The starting design is a 119-residue nanobody modelled against a ribosomal protein L7Ae/L30e/S12e/Gadd45 domain-containing protein from Eubacteriales. All structures and binding changes here come from computation, not experiment.

Target: MNDKLLGLLGLALRGSNLAIGEAPVEEACNTRCARLVLYAQDAAENSVSRAGRMAQWGGVEMVGLPCTKQELGYALGRNSCAVLALTDGGLAAAVASRLAQTQPELEPLAQRLAQGASKGGKATKTVGRRRTPRNV

Starting design: EVQLVESGGGLVQPGGSLRLSCAASGFTFSDYYMSWVRQAPGKGLEWIGRIDTSGSTYYNPSLQSLVTISRDNSKNTLYLQMNSLRAEDTATYYCARSHIYDPYFPRYWGQGTTVTVSS

Backbone model:
């Protein structure tokens, strides 16, 4: 599962379709370039909350990944990555579709992204998902 | 500190019903989406469903005819009603809270309560 997900993120990076890190993600949301905001399962609570607020402001959804900061960083040629944003609608749809294979609650999001949904601009709170105990 | 404590598990006969409870503390319960997830012995996690702050529910399609999720914000309690239980429903059932901006990812978990469906 994670190998194919990380592969899609690598493809997004090569196509210059990723904003990596808090400041670039905030900029992508502010300029309405973001299409999906993502965060690592072990990202700090403050980082997730800040990214989430920016995603809501930018009218896009935020979802967590079943990957650690270190796993994401490695796939992207960095030491660590807590938050990132996809800026291409097709890649956002592909990532959401991959996540939906193990998280059926994400299927409506994947379908909307595949349809090339308009800029959105509405609340993104619709589903819960996998566990992440504090100590894991 | 966020705490989620499940209760109501135990032994139930096939065809029976059971209601699980999850007592929440350490956060403003009414502001958060809540989820139930289960894990059968030797199996992976299976998402059951979630309930949003308005009380609207979304279920795993494979389970939606068997389960009902509800919440009582005045008691800070989440519920899972299960009906027509079968041996395959034997599992540890977990209550989980999502992040306020990501309702899809259960971020904080309880310790679980065990349900055994057996003759």
């Amino acid at each position: 599962m994670n190998d194919k997900l990380l592969g899609l993120l690598g493809l997004a990076l090569r196509g210059s379709n990723l904003a990596i890190g808090e400041a670039p993600v905030e900029e992508a949301c502010n300029t309405r370039c973001a299409r999906l905001v993502l965060y690592a399962q072990d990202a700090a609570e403050n980082s997730v909350s800040r990214a989430g607020r920016m995603a809501q402001w930018g009218g896009v959804e935020m979802v967590g990944l079943p990957c650690t900061k270190q796993e994401l960083g490695y796939a992207l040629g960095r030491n660590s990555c807590a938050v990132l944003a996809l800026t291409d609608g097709g890649l956002a749809a592909a990532v959401a579709s991959r996540l939906a294979q193990t998280q059926p609650e994400l299927e409506p999001l994947a379908q909307r992204l595949a349809q090339g949904a308009s800029k959105g601009g509405k609340a993104t709170k619709t589903v819960g998902r996998r566990r992440t105990p504090r100590n894991v | 500190e966020v705490q989620l404590v499940e209760s109501g598990g135990g032994l139930v006969q096939p065809g029976g019903s059971l209601r699980l409870s999850c007592a929440a503390s350490g956060f403003t319960f009414s502001d958060y989406y809540m989820s139930w997830v289960r894990q059968a012995p030797g199996k992976g996690l299976e998402w059951i469903g979630r309930i949003d702050t308005s009380g609207s529910t979304y279920y795993n399609p494979s389970l939606q005819s068997l389960v009902t999720i509800s919440r009582d914000n005045s008691k800070n309690t989440l519920y899972l009603q299960m009906n027509s239980l079968r041996a395959e429903d034997t599992a540890t059932y977990y209550c989980a809270r999502s992040h306020i901006y990501d309702p899809y990812f259960p971020r904080y978990w309880g310790q679980g309560t065990t349900v055994t469906v057996s003759s």

Numbering runs sequentially along each chain, not by an antibody scheme. The binder sits mainly on its CDR3, where H99, R107 and Y108 converge on target E45 and Y101 lies against target S49, G52 and R53. Binder D102 hydrogen-bonds to target Y39 and the G64 backbone, and binder Y104 to target E61. Framework W47 rests on target P104 and E105.

Each step edits the best design so far, called the template.

## Step 1: Positions 52 and 53

With D to N at position 52 and T to S at position 53, predicted binding goes up. Neither original CDR2 residue holds a steady contact. Afterwards the pose shifts and N52 grazes target R134 and N135, too little to explain the gain. Both edits enter the template.

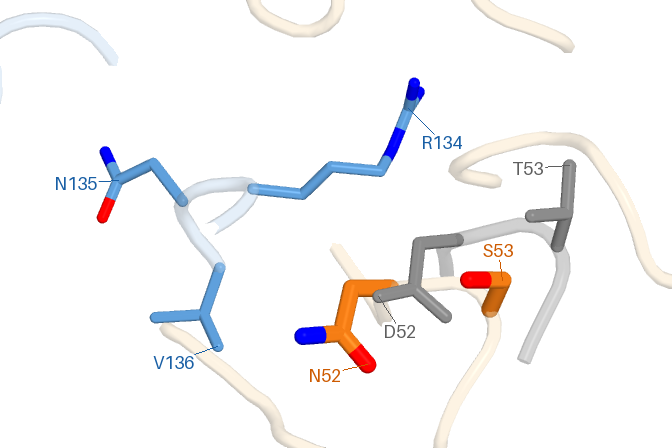
D to N at 52 and T to S at 53 near target R134, N135 and V136, with old side chains gray, new ones orange and target residues blue. Only one of the repeated predictions is pictured each time, with dashes for its possible hydrogen bonds; the discussion ignores those that don't recur across predictions.

## Step 2: Positions 50 and 54

If R to K at position 50 and S to G at position 54 go ahead, the template is expected to remain the better binder. Binder R50 hydrogen-bonds to the backbone of target E105 and V136. Lysine trades these bonds for a salt bridge with E105 as the pose moves, while position 54 stays unengaged. Neither edit is kept.

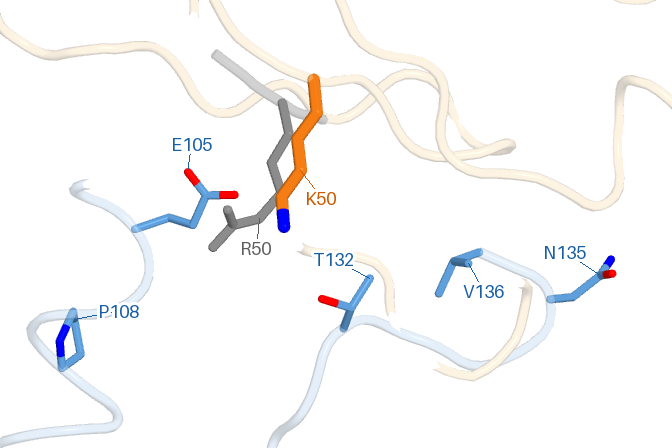
R to K at 50, with target E105, P108 and V136.

## Step 3: Positions 52 and 101

Relative to the template, N to D at position 52 with Y to F at position 101 is predicted to strongly disfavor complex formation. The pair restores a negative charge in CDR2 and strips the hydroxyl from the ring lying against target G52 and R53. No reliable pose emerges to explain the loss, and both are dropped.

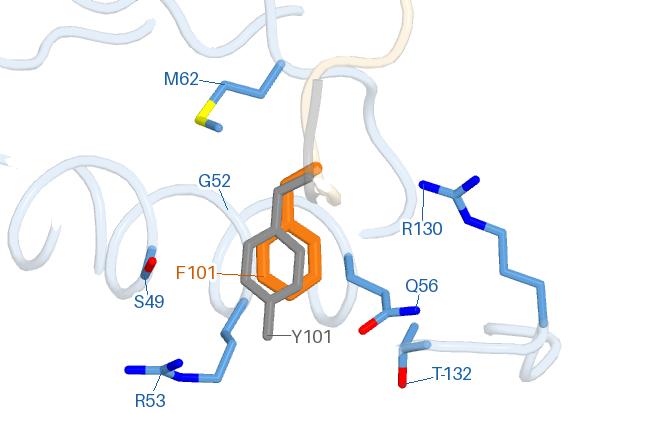
Y to F at 101, with target S49, G52 and R53.

## Step 4: Position 50

For R to K at position 50 alone, the computed verdict is an impaired binder. Lysine leans on target E105 in a shifted pose, without the backbone hydrogen bonds. Arginine's longer, forked side chain probably reaches backbone carbonyls more readily, and it stays.

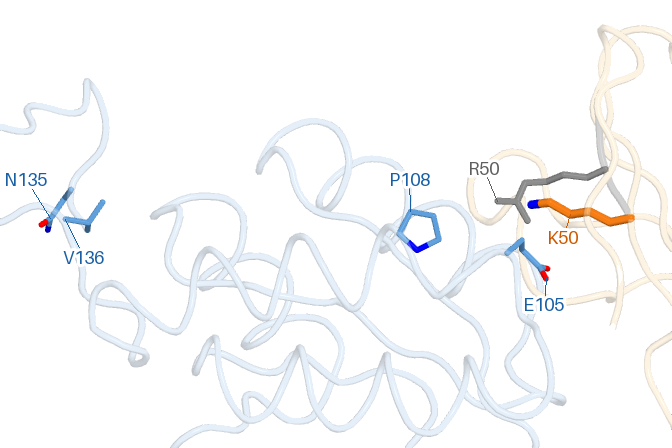
R to K at 50, with target E105, N135 and V136.

## Step 5: Positions 58 and 107

With Y to T at position 58 and R to K at position 107, predicted binding goes down sharply. In the template, Y58 lies on target P108 and R107 forms a salt bridge with target E45. The variant cannot be placed with confidence. Losing the ring or reshaping the charged group could be responsible, and neither edit is kept.

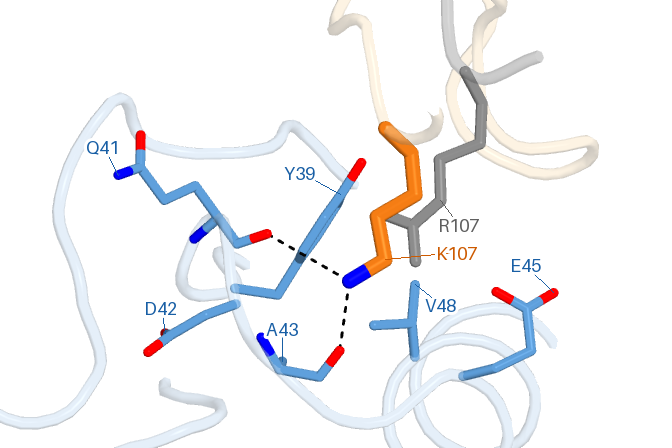
R to K at 107, with target A43, E45 and V48.

## Step 6: Positions 33 and 56

If Y to E at position 33 and S to Y at position 56 go ahead, the template is predicted to be much the better binder. Its Y33 only brushes target V136, and its S56 has no lasting contact. These sparse contacts cannot explain the drop, and the variant, whose pose is uncertain, is discarded.

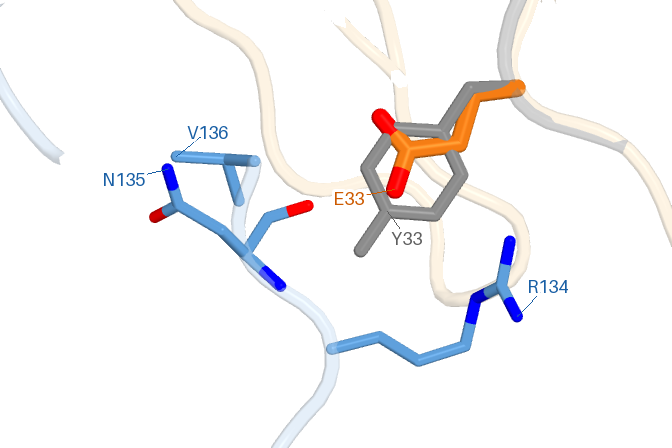
Y to E at 33, laid onto the template's pose, with target R134, N135 and V136.

## Step 7: Position 33

Relative to the template, Y to R at position 33 seems to disfavor complex formation in the model. Arginine finds no steady partner, and the binder shifts. Its R50 exchanges the backbone bond to target E105 for a salt bridge, while its Y58 and Y104 leave target P108 and L109, respectively. The template stands.

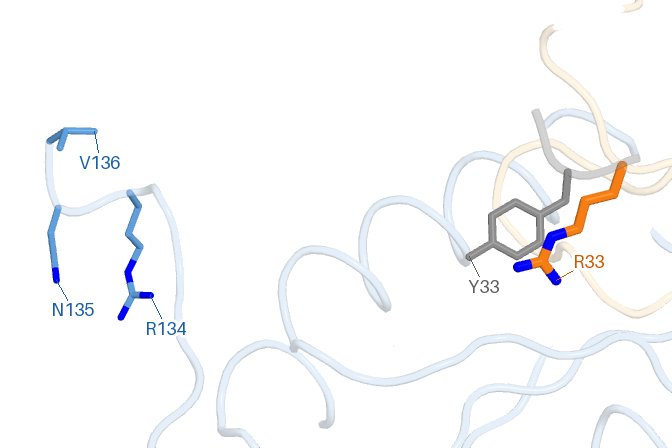
Y to R at 33, with target R134, N135 and V136.

## Step 8: Position 33

For Y to A at position 33, the computed verdict is a greatly improved binder. In a shifted pose, A33 nestles against target N135 and hydrogen-bonds to it through its own backbone. Binder D31 gains a salt bridge with target R134 and a backbone bond with N135. A small side chain plausibly lets the target's tail approach CDR1 where tyrosine and arginine do not. A33 joins the template.

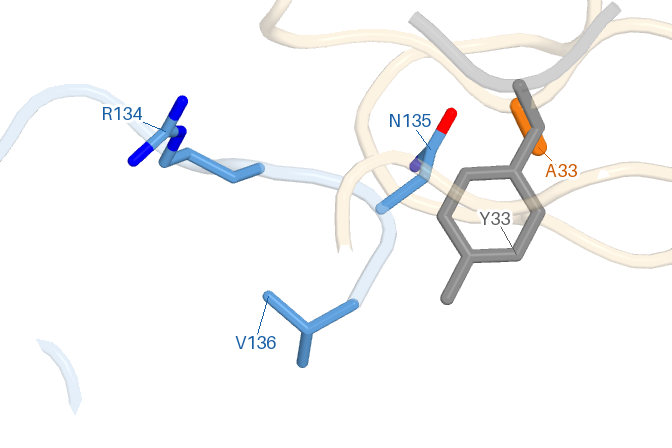
Y to A at 33, with target R134, N135 and V136.

## Step 9: Positions 30 and 31

With S to V at position 30 and D to S at position 31, predicted binding goes down. Position 30 loses a glancing touch on target R134, and position 31 loses its hold on R134 and N135. Serine cannot supply aspartate's charge, a possible cause, though the edits are not separated. Both are dropped.

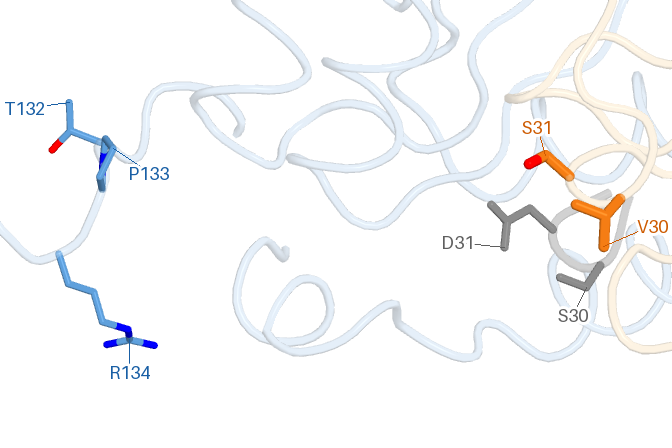
S to V at 30 and D to S at 31, with target T132, P133 and R134.

## Step 10: Position 101

If Y to F at position 101 goes ahead alone, the template is expected to bind far better than the variant. Phenylalanine keeps the contacts with target G52, R53, Q56 and P133 and adds S49, while binder Y104 swaps target L109 for E105. The hydroxyl appears to matter, but the contacts do not show why. Tyrosine stays.

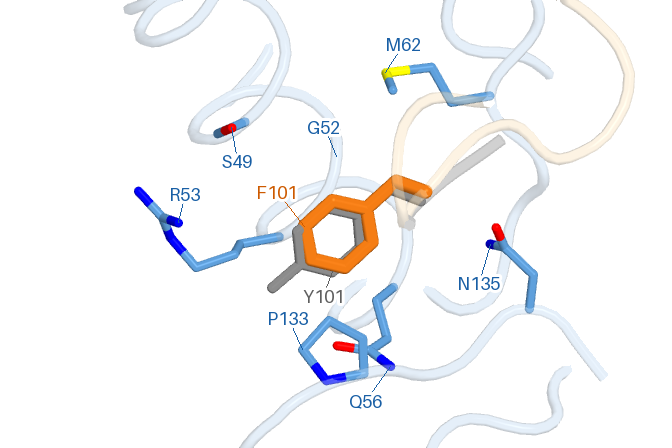
Y to F at 101, with target G52, R53, Q56 and P133.

## Step 11: Positions 53 and 105

Relative to the template, S to R at position 53 with F to V at position 105 is predicted to favor complex formation. Binder F105 only skims target Y39, G64 and Q103, whereas compact valine settles on G64. Meanwhile R53 gives up serine's backbone bond to target N135, and binder D31 releases the tail too. A better fit at 105 may outweigh these losses, but neither edit is isolated. Both carry forward.

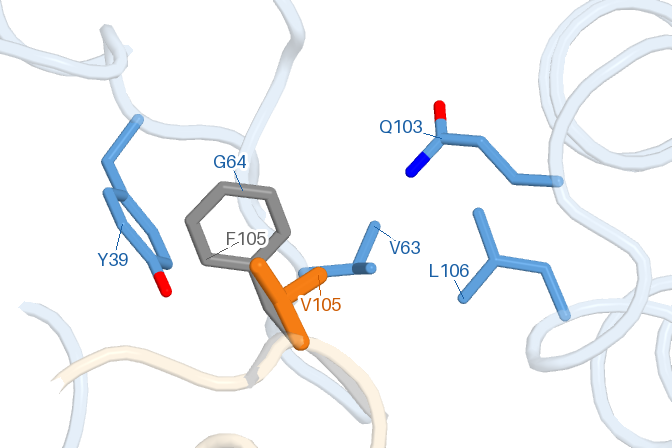
F to V at 105, with target Y39, G64 and Q103.

## Step 12: Positions 52 and 105

For N to D at position 52 with V to F at position 105, the computed verdict is a severely impaired binder. Position 52 has no steady contact either way. Phenylalanine reaches target Q41 and L65 as well as G64, but binder R50, Y58 and Y104 each lose a contact. The ring may unsettle the interface, though the added charge could also contribute. Neither is kept.

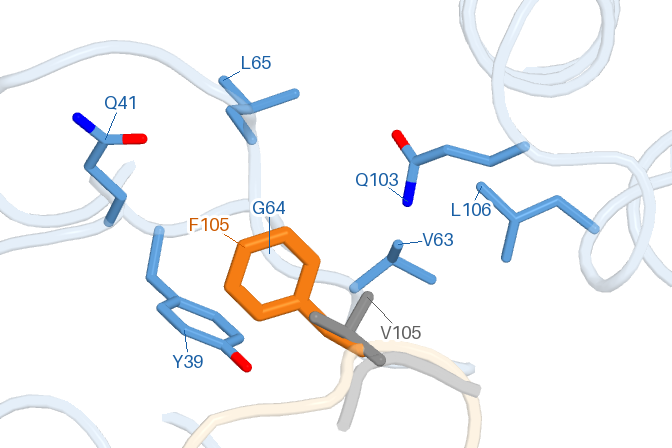
V to F at 105, with target Q41, G64 and L65.

## Step 13: Positions 99 and 101

With H to S at position 99 and Y to H at position 101, predicted binding falls steeply. The template's H99 hydrogen-bonds to target E45 and S49, and its Y101 covers target G52 and R53. Smaller side chains may fail to reach this helix, but no dependable pose confirms it. The template is unchanged.

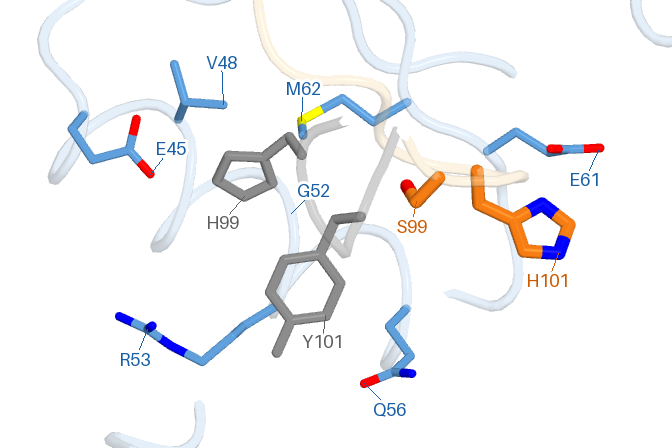
H to S at 99 and Y to H at 101, laid onto the template's pose, with target E45, G52 and R53.

## Step 14: Positions 105 and 107

If V to A at position 105 and R to E at position 107 go ahead, the template is predicted to remain the better binder by far. Alanine offers target G64 less surface, and glutamate would probably repel target E45, arginine's salt-bridge partner. The variant's pose is unresolved, and both edits are dropped.

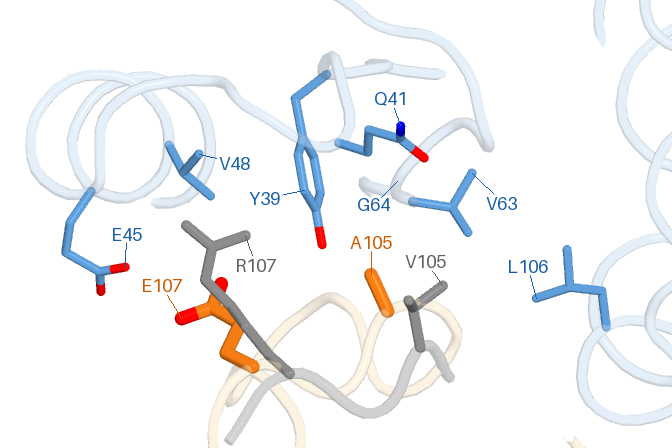
V to A at 105 and R to E at 107, laid onto the template's pose, with target E45 and G64.

## Step 15: Position 50

Relative to the current template, R to K at position 50 is predicted to strongly disfavor complex formation. Arginine's hydrogen bond to the target E105 backbone gives way to a faint contact with V136. Positive charge alone again appears insufficient, so R50 stays.

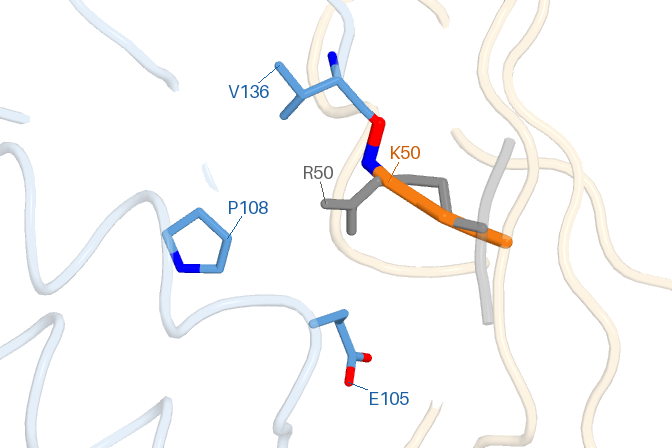
R to K at 50, with target E105, P108 and V136.

## The resulting design

The best design comes from step 11 and is predicted to bind far better than the start. It carries Y to A at position 33, D to N at 52, T to R at 53 and F to V at 105.

Final design: EVQLVESGGGLVQPGGSLRLSCAASGFTFSDYAMSWVRQAPGKGLEWIGRINRSGSTYYNPSLQSLVTISRDNSKNTLYLQMNSLRAEDTATYYCARSHIYDPYVPRYWGQGTTVTVSS

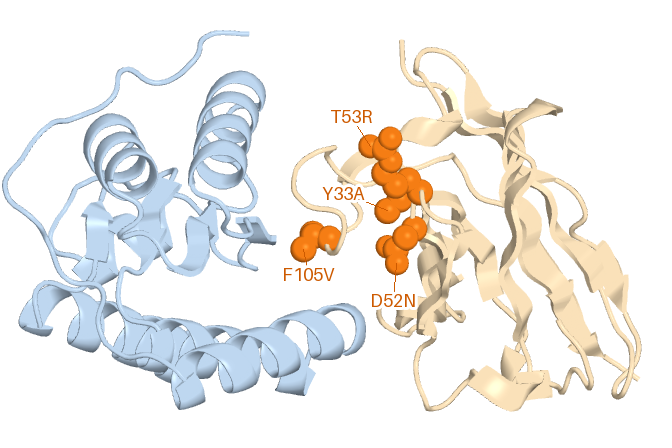
The final complex, target pale blue and binder pale orange, with side chains that differ from the start as orange spheres.

The predictions favor a binder anchored by CDR3: hydrogen-bonding H99 and Y108 and positively charged R107 around target E45, with tyrosine at 101 along the same helix. Binder D102 and Y104 bond to target Y39, G64, E61 and R112, and framework W47 and N60 rest on target P104, though these binder positions go untested. In CDR2, they favor arginine at 50 for the target E105 backbone, with Y58's ring on target P108.

Small alanine is favored at 33, as are valine at 105 and neutral asparagine at 52, the latter two only on the evidence of paired edits. The predictions argue against lysine at 50, phenylalanine at 101, arginine at 33 and, less certainly, replacing H99 or R107.